The target, a TIGR03792 family protein from an unclassified Clostridioides: MKLKSFERPLFIEELTFRINTELIEKYLQLDYEIWVKGLELLEGFAGSEIWISESNPEEITSIIYWTDYKYYKNIDKDWLSDRKKRMSELMGEGNLEFVRAEHDVNKKYKLREYK

The starting design, an 80-residue minibinder: MDIEKEFMGFFMDPKNEPSVEELRELARRLEESVKKLLDPNSPEYKAELAKGPKSEEKLKHLIERYRGMVLYINSEIRLQ

Predicted complex (target, then binder):
């Protein structure tokens, strides 16, 4: 399997929540329907992933890739607010709690060169 | 105002475009809140522990969340 690489560093959102683990499958469905379905129509969207730590299974991390910070910055804030409200209502109080977010650039790795 | 709602408003409310200084000030207030929540003699610590069962776990999660908000604020400042 060949890992995807890009010519330029990506802007990467990293958002971690504490989740009621009984609702992980519901979260996966809603993440697509509420968030990714709309995001993938936007210029600069480069993909998303959901990571679940084996050692801390109550933490779920959403990773969102953008080709440039400007596309992330320019997302319609009314749309964001509406999507967050809808996600919160459908997940229910206490089932999804923000833990941290950390965004970064230059996560593209070029540590290996094979000739 | 609820500091968590203020944090969410800075990043989700289209009417908010916080300056770097406003972001730094919010981060400072969050860090000050963490100091109070870690101090057993503070009213803030005592109020959290008085909230009933699992109050110690909930306090730990609150502190972690505030620290996580500071991380997010600092990443936004770095990208300015």

The site combines a helical region of the target, including Y69, Y72, K77, L80 and K84, with strand residues R18 and F98 through H103. The binder's first helix and following loop meet the stretch from K77 to K84, while its fourth helix runs along the strands and reaches Y69. All structures and changes in binding described here come from computation, not experiment.

With F11P/L79A, the predicted association with the target improves. Binder F11 only grazes target K77, and proline makes no steady contact. Binder L79 packs against the target's F11 and Y69, whereas alanine keeps only Y69. Binder S75 gains target E102, while binder Y72 and R78 lose contacts with H103. This comparison cannot separate the two changes, and both enter the working design.

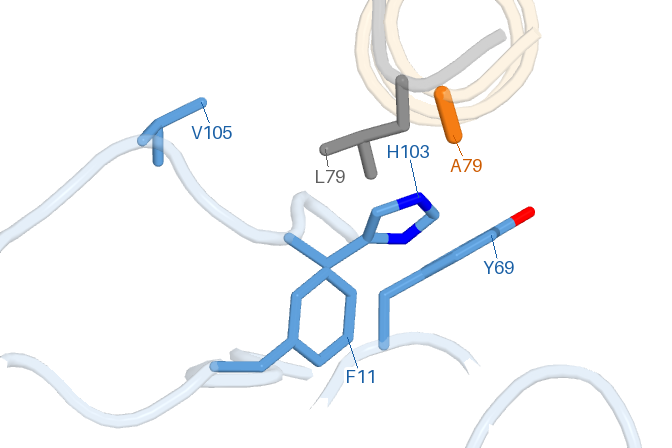
L79A beside target F11, Y69, H103 and V105, with the old side chain gray, the new one orange and target residues blue. Only one of the repeated predictions is pictured each time, with dashes for its possible hydrogen bonds; some don't hold up in repeat predictions, and the text doesn't count them.

Predicted binding after R78E deteriorates sharply, and the binder has no reliable placement. Binder R78 only brushes target H103 and V105, but glutamate may be repelled by the nearby acidic target residues E102 and D104.

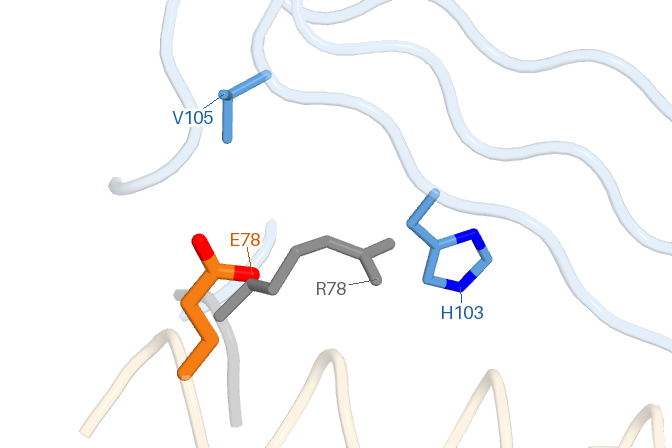
R78E beside target H103 and V105.

The prediction for R78S is a large setback. Serine makes no lasting contact, although binder Y72 regains target H103. Since a neutral residue also fares badly, repulsion cannot be the whole explanation. Arginine's reach or charge seems to matter more than its light contacts suggest.

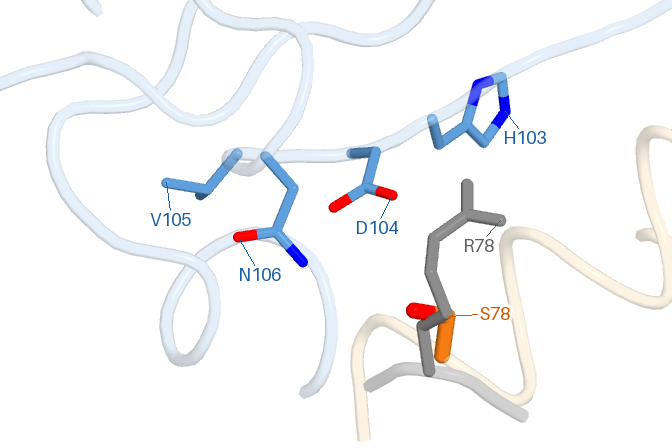
R78S with target H103, D104, V105 and N106.

In silico, E76D should greatly lower affinity. Binder E76 hydrogen-bonds to target Y72, while the aspartate variant has no dependable pose. The charge is the same, so the shorter side chain may simply fail to reach its partner.

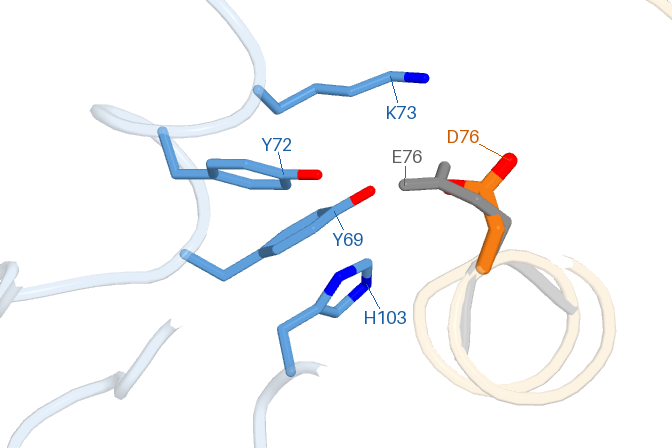
E76D laid onto the earlier design's pose, with target Y69, Y72, K73 and H103.

The P11F variant gives a predicted gain in affinity. The restored phenylalanine again just skims target K77, but binder M8 and M12 pick up target K84 and L80, and N16 gains a backbone hydrogen bond to K77. Removing a helix-disrupting proline probably steadies these neighbors. The working design now carries L79A alone, which identifies alanine as the helpful half of the earlier pair.

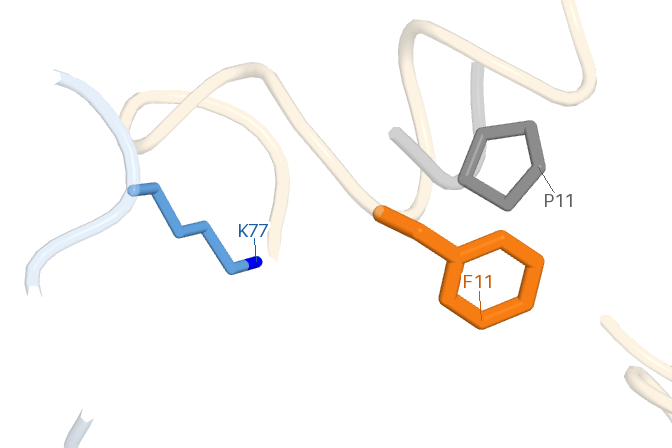
P11F beside target K77.

Of the working design and its G68D variant, the former is predicted to bind far better. Binder G68 lies lightly against target F98 through A101, and with aspartate no convincing complex forms in the model. The helix probably passes too close to the strand to admit this side chain.

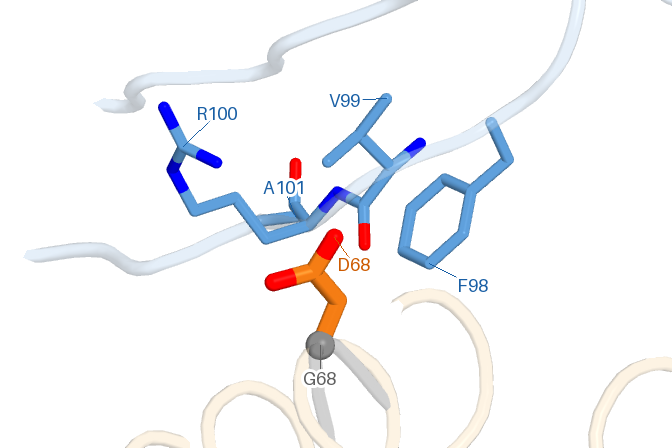
G68D laid onto the earlier design's pose, with target F98, V99, R100 and A101.

With E76K, the modelled association seems to hold. Here binder E76 hydrogen-bonds to target Y69, Y72 and H103 and forms a salt bridge with K73, while lysine keeps only the Y72 bond. The pose shifts: binder F7 meets target F98, and binder F11 meets L15 and K84, replacing contacts from M8, M12 and N16. Taken with E76D, this suggests that length matters more than charge. The working design keeps glutamate.

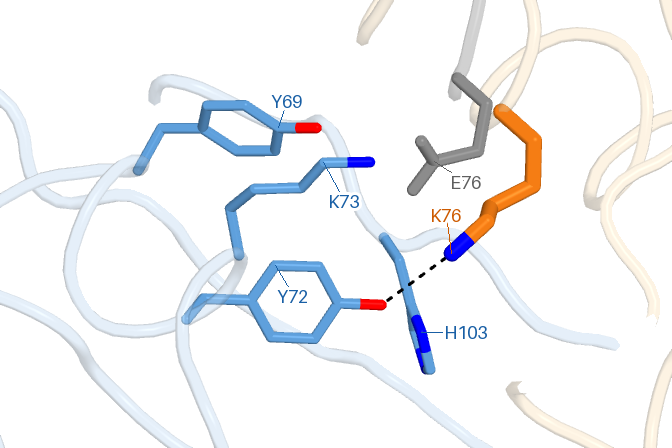
E76K among target Y69, Y72, K73 and H103.

Computed binding after R65L deteriorates. Leucine packs against target F98 as arginine does, but binder M69 loses its own hold on that ring, even as M12 gains target S81. A branched side chain may interfere with the neighboring packing.

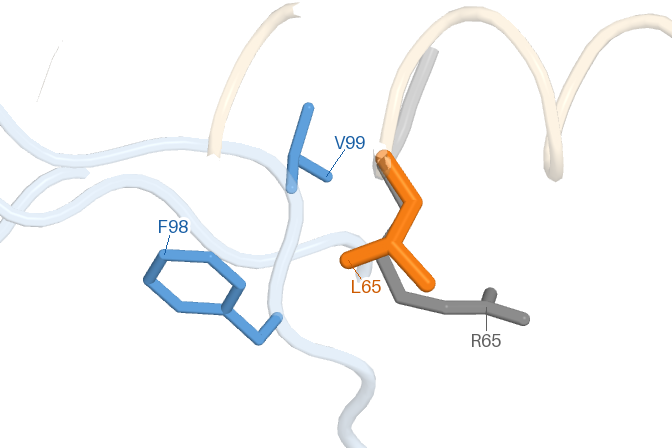
R65L beside target F98 and V99.

For S75H, the prediction is a severe setback. Binder S75 fits against target E102 and H103 and hydrogen-bonds to the H103 backbone. Histidine leaves the pose uncertain, probably because its ring cannot fit where the small hydroxyl does.

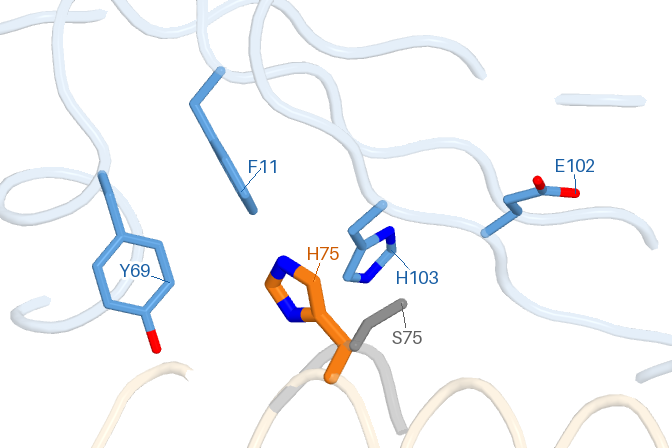
S75H with target F11, Y69, E102 and H103.

In silico, L71H should lower affinity substantially. Binder L71 packs against target R100 and E102, whereas histidine keeps E102, adds a hydrogen bond to it and loses R100. The first helix also exchanges contacts as it does with E76K. The new bond apparently cannot replace leucine's packing across both long side chains.

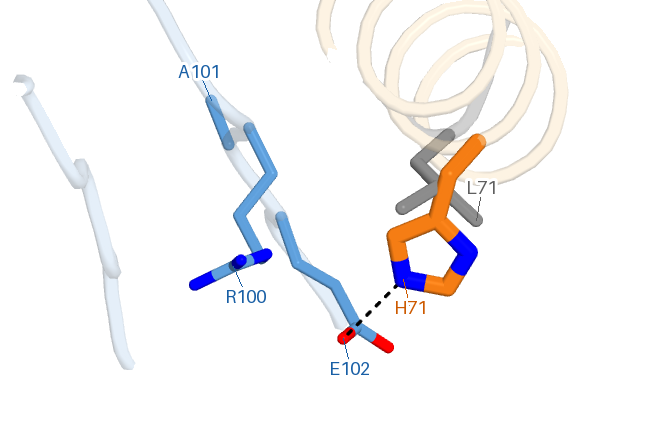
L71H beside target R100, A101 and E102.

The E64R variant brings a predicted loss of affinity. Binder E64 forms a salt bridge with target R18. Arginine instead pairs with target E59 and rests on V99, but it also puts positive charge near R18 and R100. That repulsion probably outweighs the new pairing.

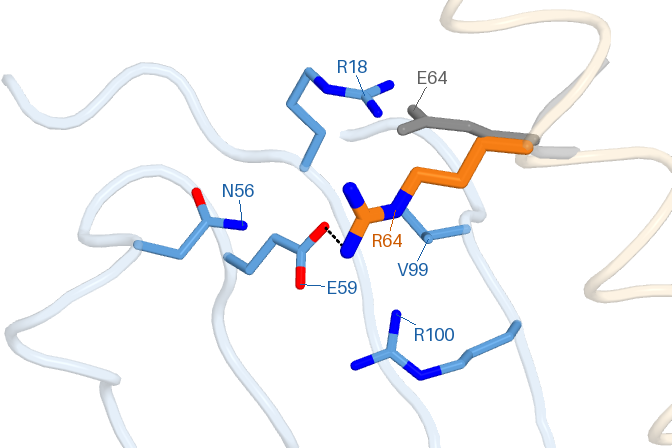
E64R among target R18, N56, E59, V99 and R100.

Between the working design and the L71Q variant, the former is expected to be much the stronger binder. Like histidine, glutamine hydrogen-bonds to target E102 and gives up R100, and an added contact between binder P14 and target D78 does not compensate. Both results suggest that this position needs a nonpolar surface, even between charged residues.

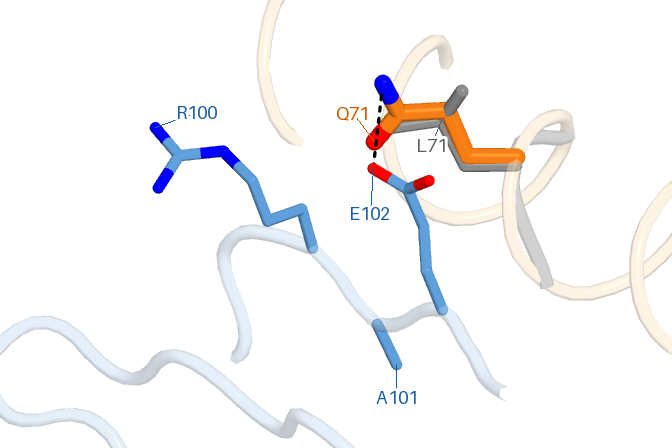
L71Q beside target R100, A101 and E102.

With M12S, the predicted association weakens. Binder M12 packs against target L80 and K84, while serine offers only a hydrogen bond to K84. Binder M8 also loses K84, and E76 loses its salt bridge with target K73. Methionine's long nonpolar chain seems better suited to covering leucine and the hydrocarbon stem of lysine.

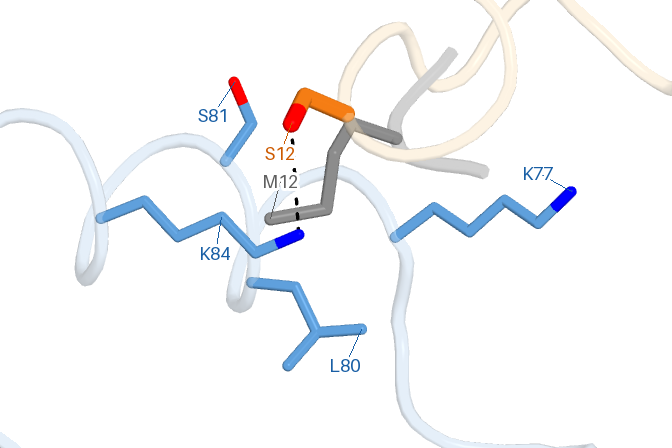
M12S with target K77, L80, S81 and K84.

Modelled binding after G68K deteriorates greatly. Glycine's close approach to target F98 through A101 gives way to an uncertain pose. Opposite charges fare alike at this position, which points to a lack of room.

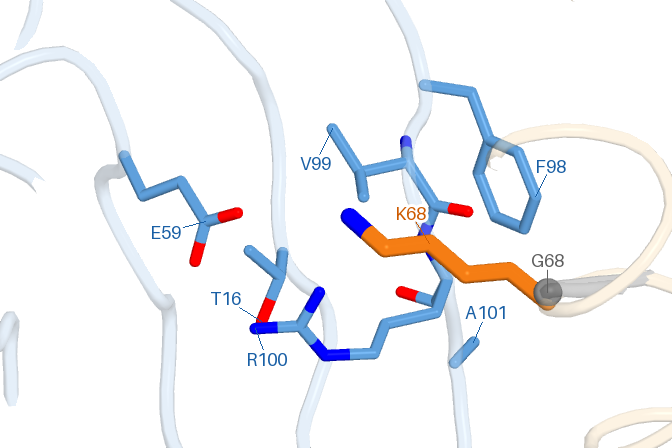
G68K laid onto the earlier design's pose, with target T16, E59, F98, V99, R100 and A101.

The computed result for S75T is a major setback. Threonine retains the hydroxyl with which serine bonds to the target's H103 backbone, yet the binder no longer has a trustworthy placement. Even one added methyl group appears to be too much beside E102 and H103.

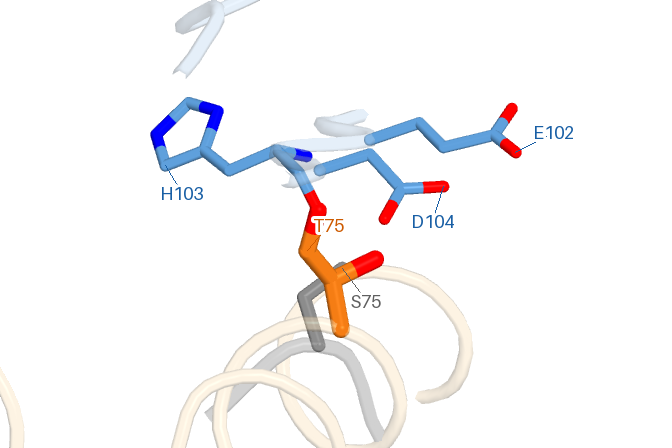
S75T beside target E102, H103 and D104.

In silico, R65M should raise affinity. Binder R65 packs on target F98, whereas methionine only grazes F98 and V99. Binder F7 gains F98, and binder F11 gains L15 and a backbone hydrogen bond with K84, at the cost of contacts from M8, M12 and N16. The same exchange accompanies E76K and L71H, so it cannot alone explain the gain. A flexible, unbranched, uncharged side chain may fit here more easily. R65M joins the working design.

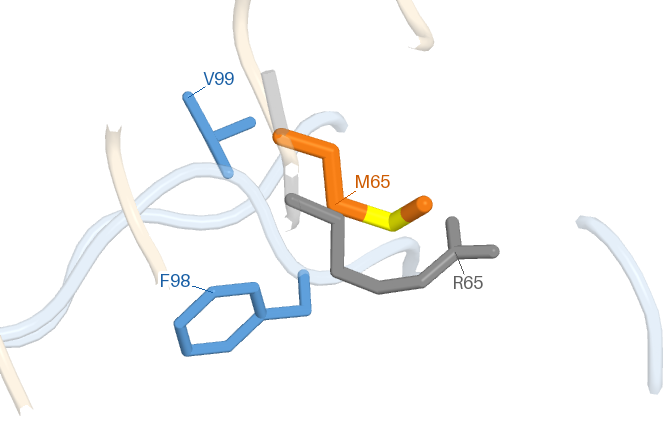
R65M beside target F98 and V99.

The E17R variant shows a predicted loss of affinity. Binder E17, in the loop, forms a salt bridge with target K77, and arginine replaces that attraction with neighboring like charges. A new backbone hydrogen bond between binder A79 and target Y69 does not appear to offset this.

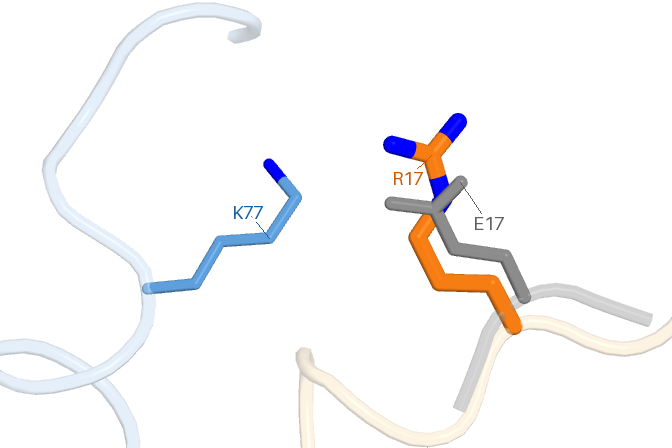
E17R beside target K77.

Of the working design and the M65W variant, the former is predicted to bind far more strongly. Methionine sits lightly by target F98 and V99, while tryptophan leaves no credible pose. Together with the leucine result, this suggests that a slim, flexible shape counts for more than hydrophobicity alone.

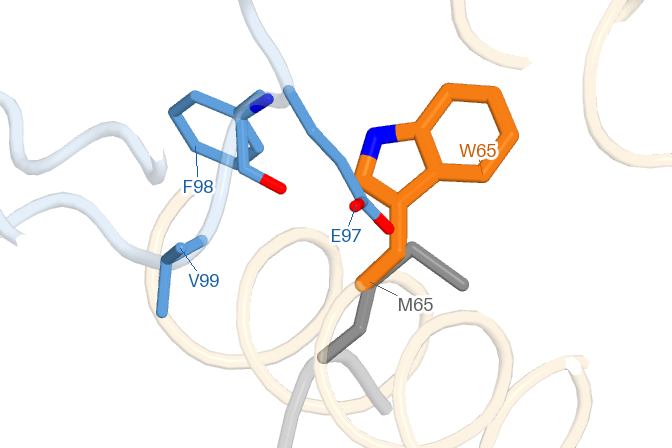
M65W with target E97, F98 and V99.

With F7W/G68W, the predicted association deteriorates drastically. Binder F7 packs on target F98 and G68 skirts the same strand, but the double variant cannot be placed with confidence. Given the other results at position 68, crowding there is the likely cause, and the effect of F7W alone remains unknown.

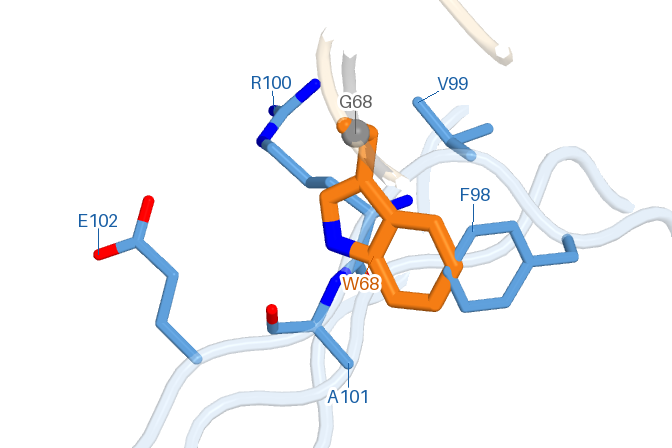
G68W laid onto the earlier design's pose, with target F98, V99, R100, A101 and E102.

The best design carries R65M/L79A, has a confidently modelled interface and is predicted to bind far better than the start: MDIEKEFMGFFMDPKNEPSVEELRELARRLEESVKKLLDPNSPEYKAELAKGPKSEEKLKHLIEMYRGMVLYINSEIRAQ

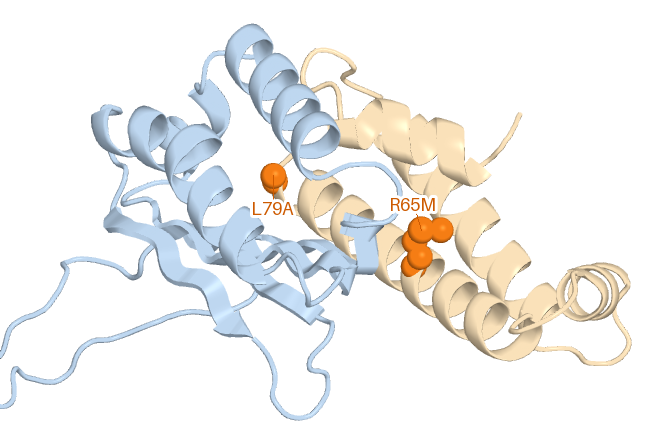
The final complex, with the target pale blue, the binder pale orange and the side chains that differ from the start as orange spheres.

The predictions favor a binder whose fourth helix lies close against the target strand from F98 to H103. That calls for glycine at binder position 68 and serine at 75, with binder Y72 making a backbone-to-backbone hydrogen bond to target A101. Around this core, they favor leucine at 71 against target E102, flexible methionine at 65 near F98, and alanine at 79 against Y69. Long polar side chains suit positions 76 and 78, where glutamate and arginine both hydrogen-bond to target H103 in the final model.

Elsewhere, binder F7, F11 and M69 cover target F98, with F11 also reaching L15, and M12 packs on K84. Acidic residues at binder positions 17 and 64 complement target K77 and R18. The predictions argue against added bulk at 68 or 75, branched or large side chains at 65, polar replacements at 12 or 71, shorter residues at 76 or 78, proline at 11, and positive charge at 17 or 64.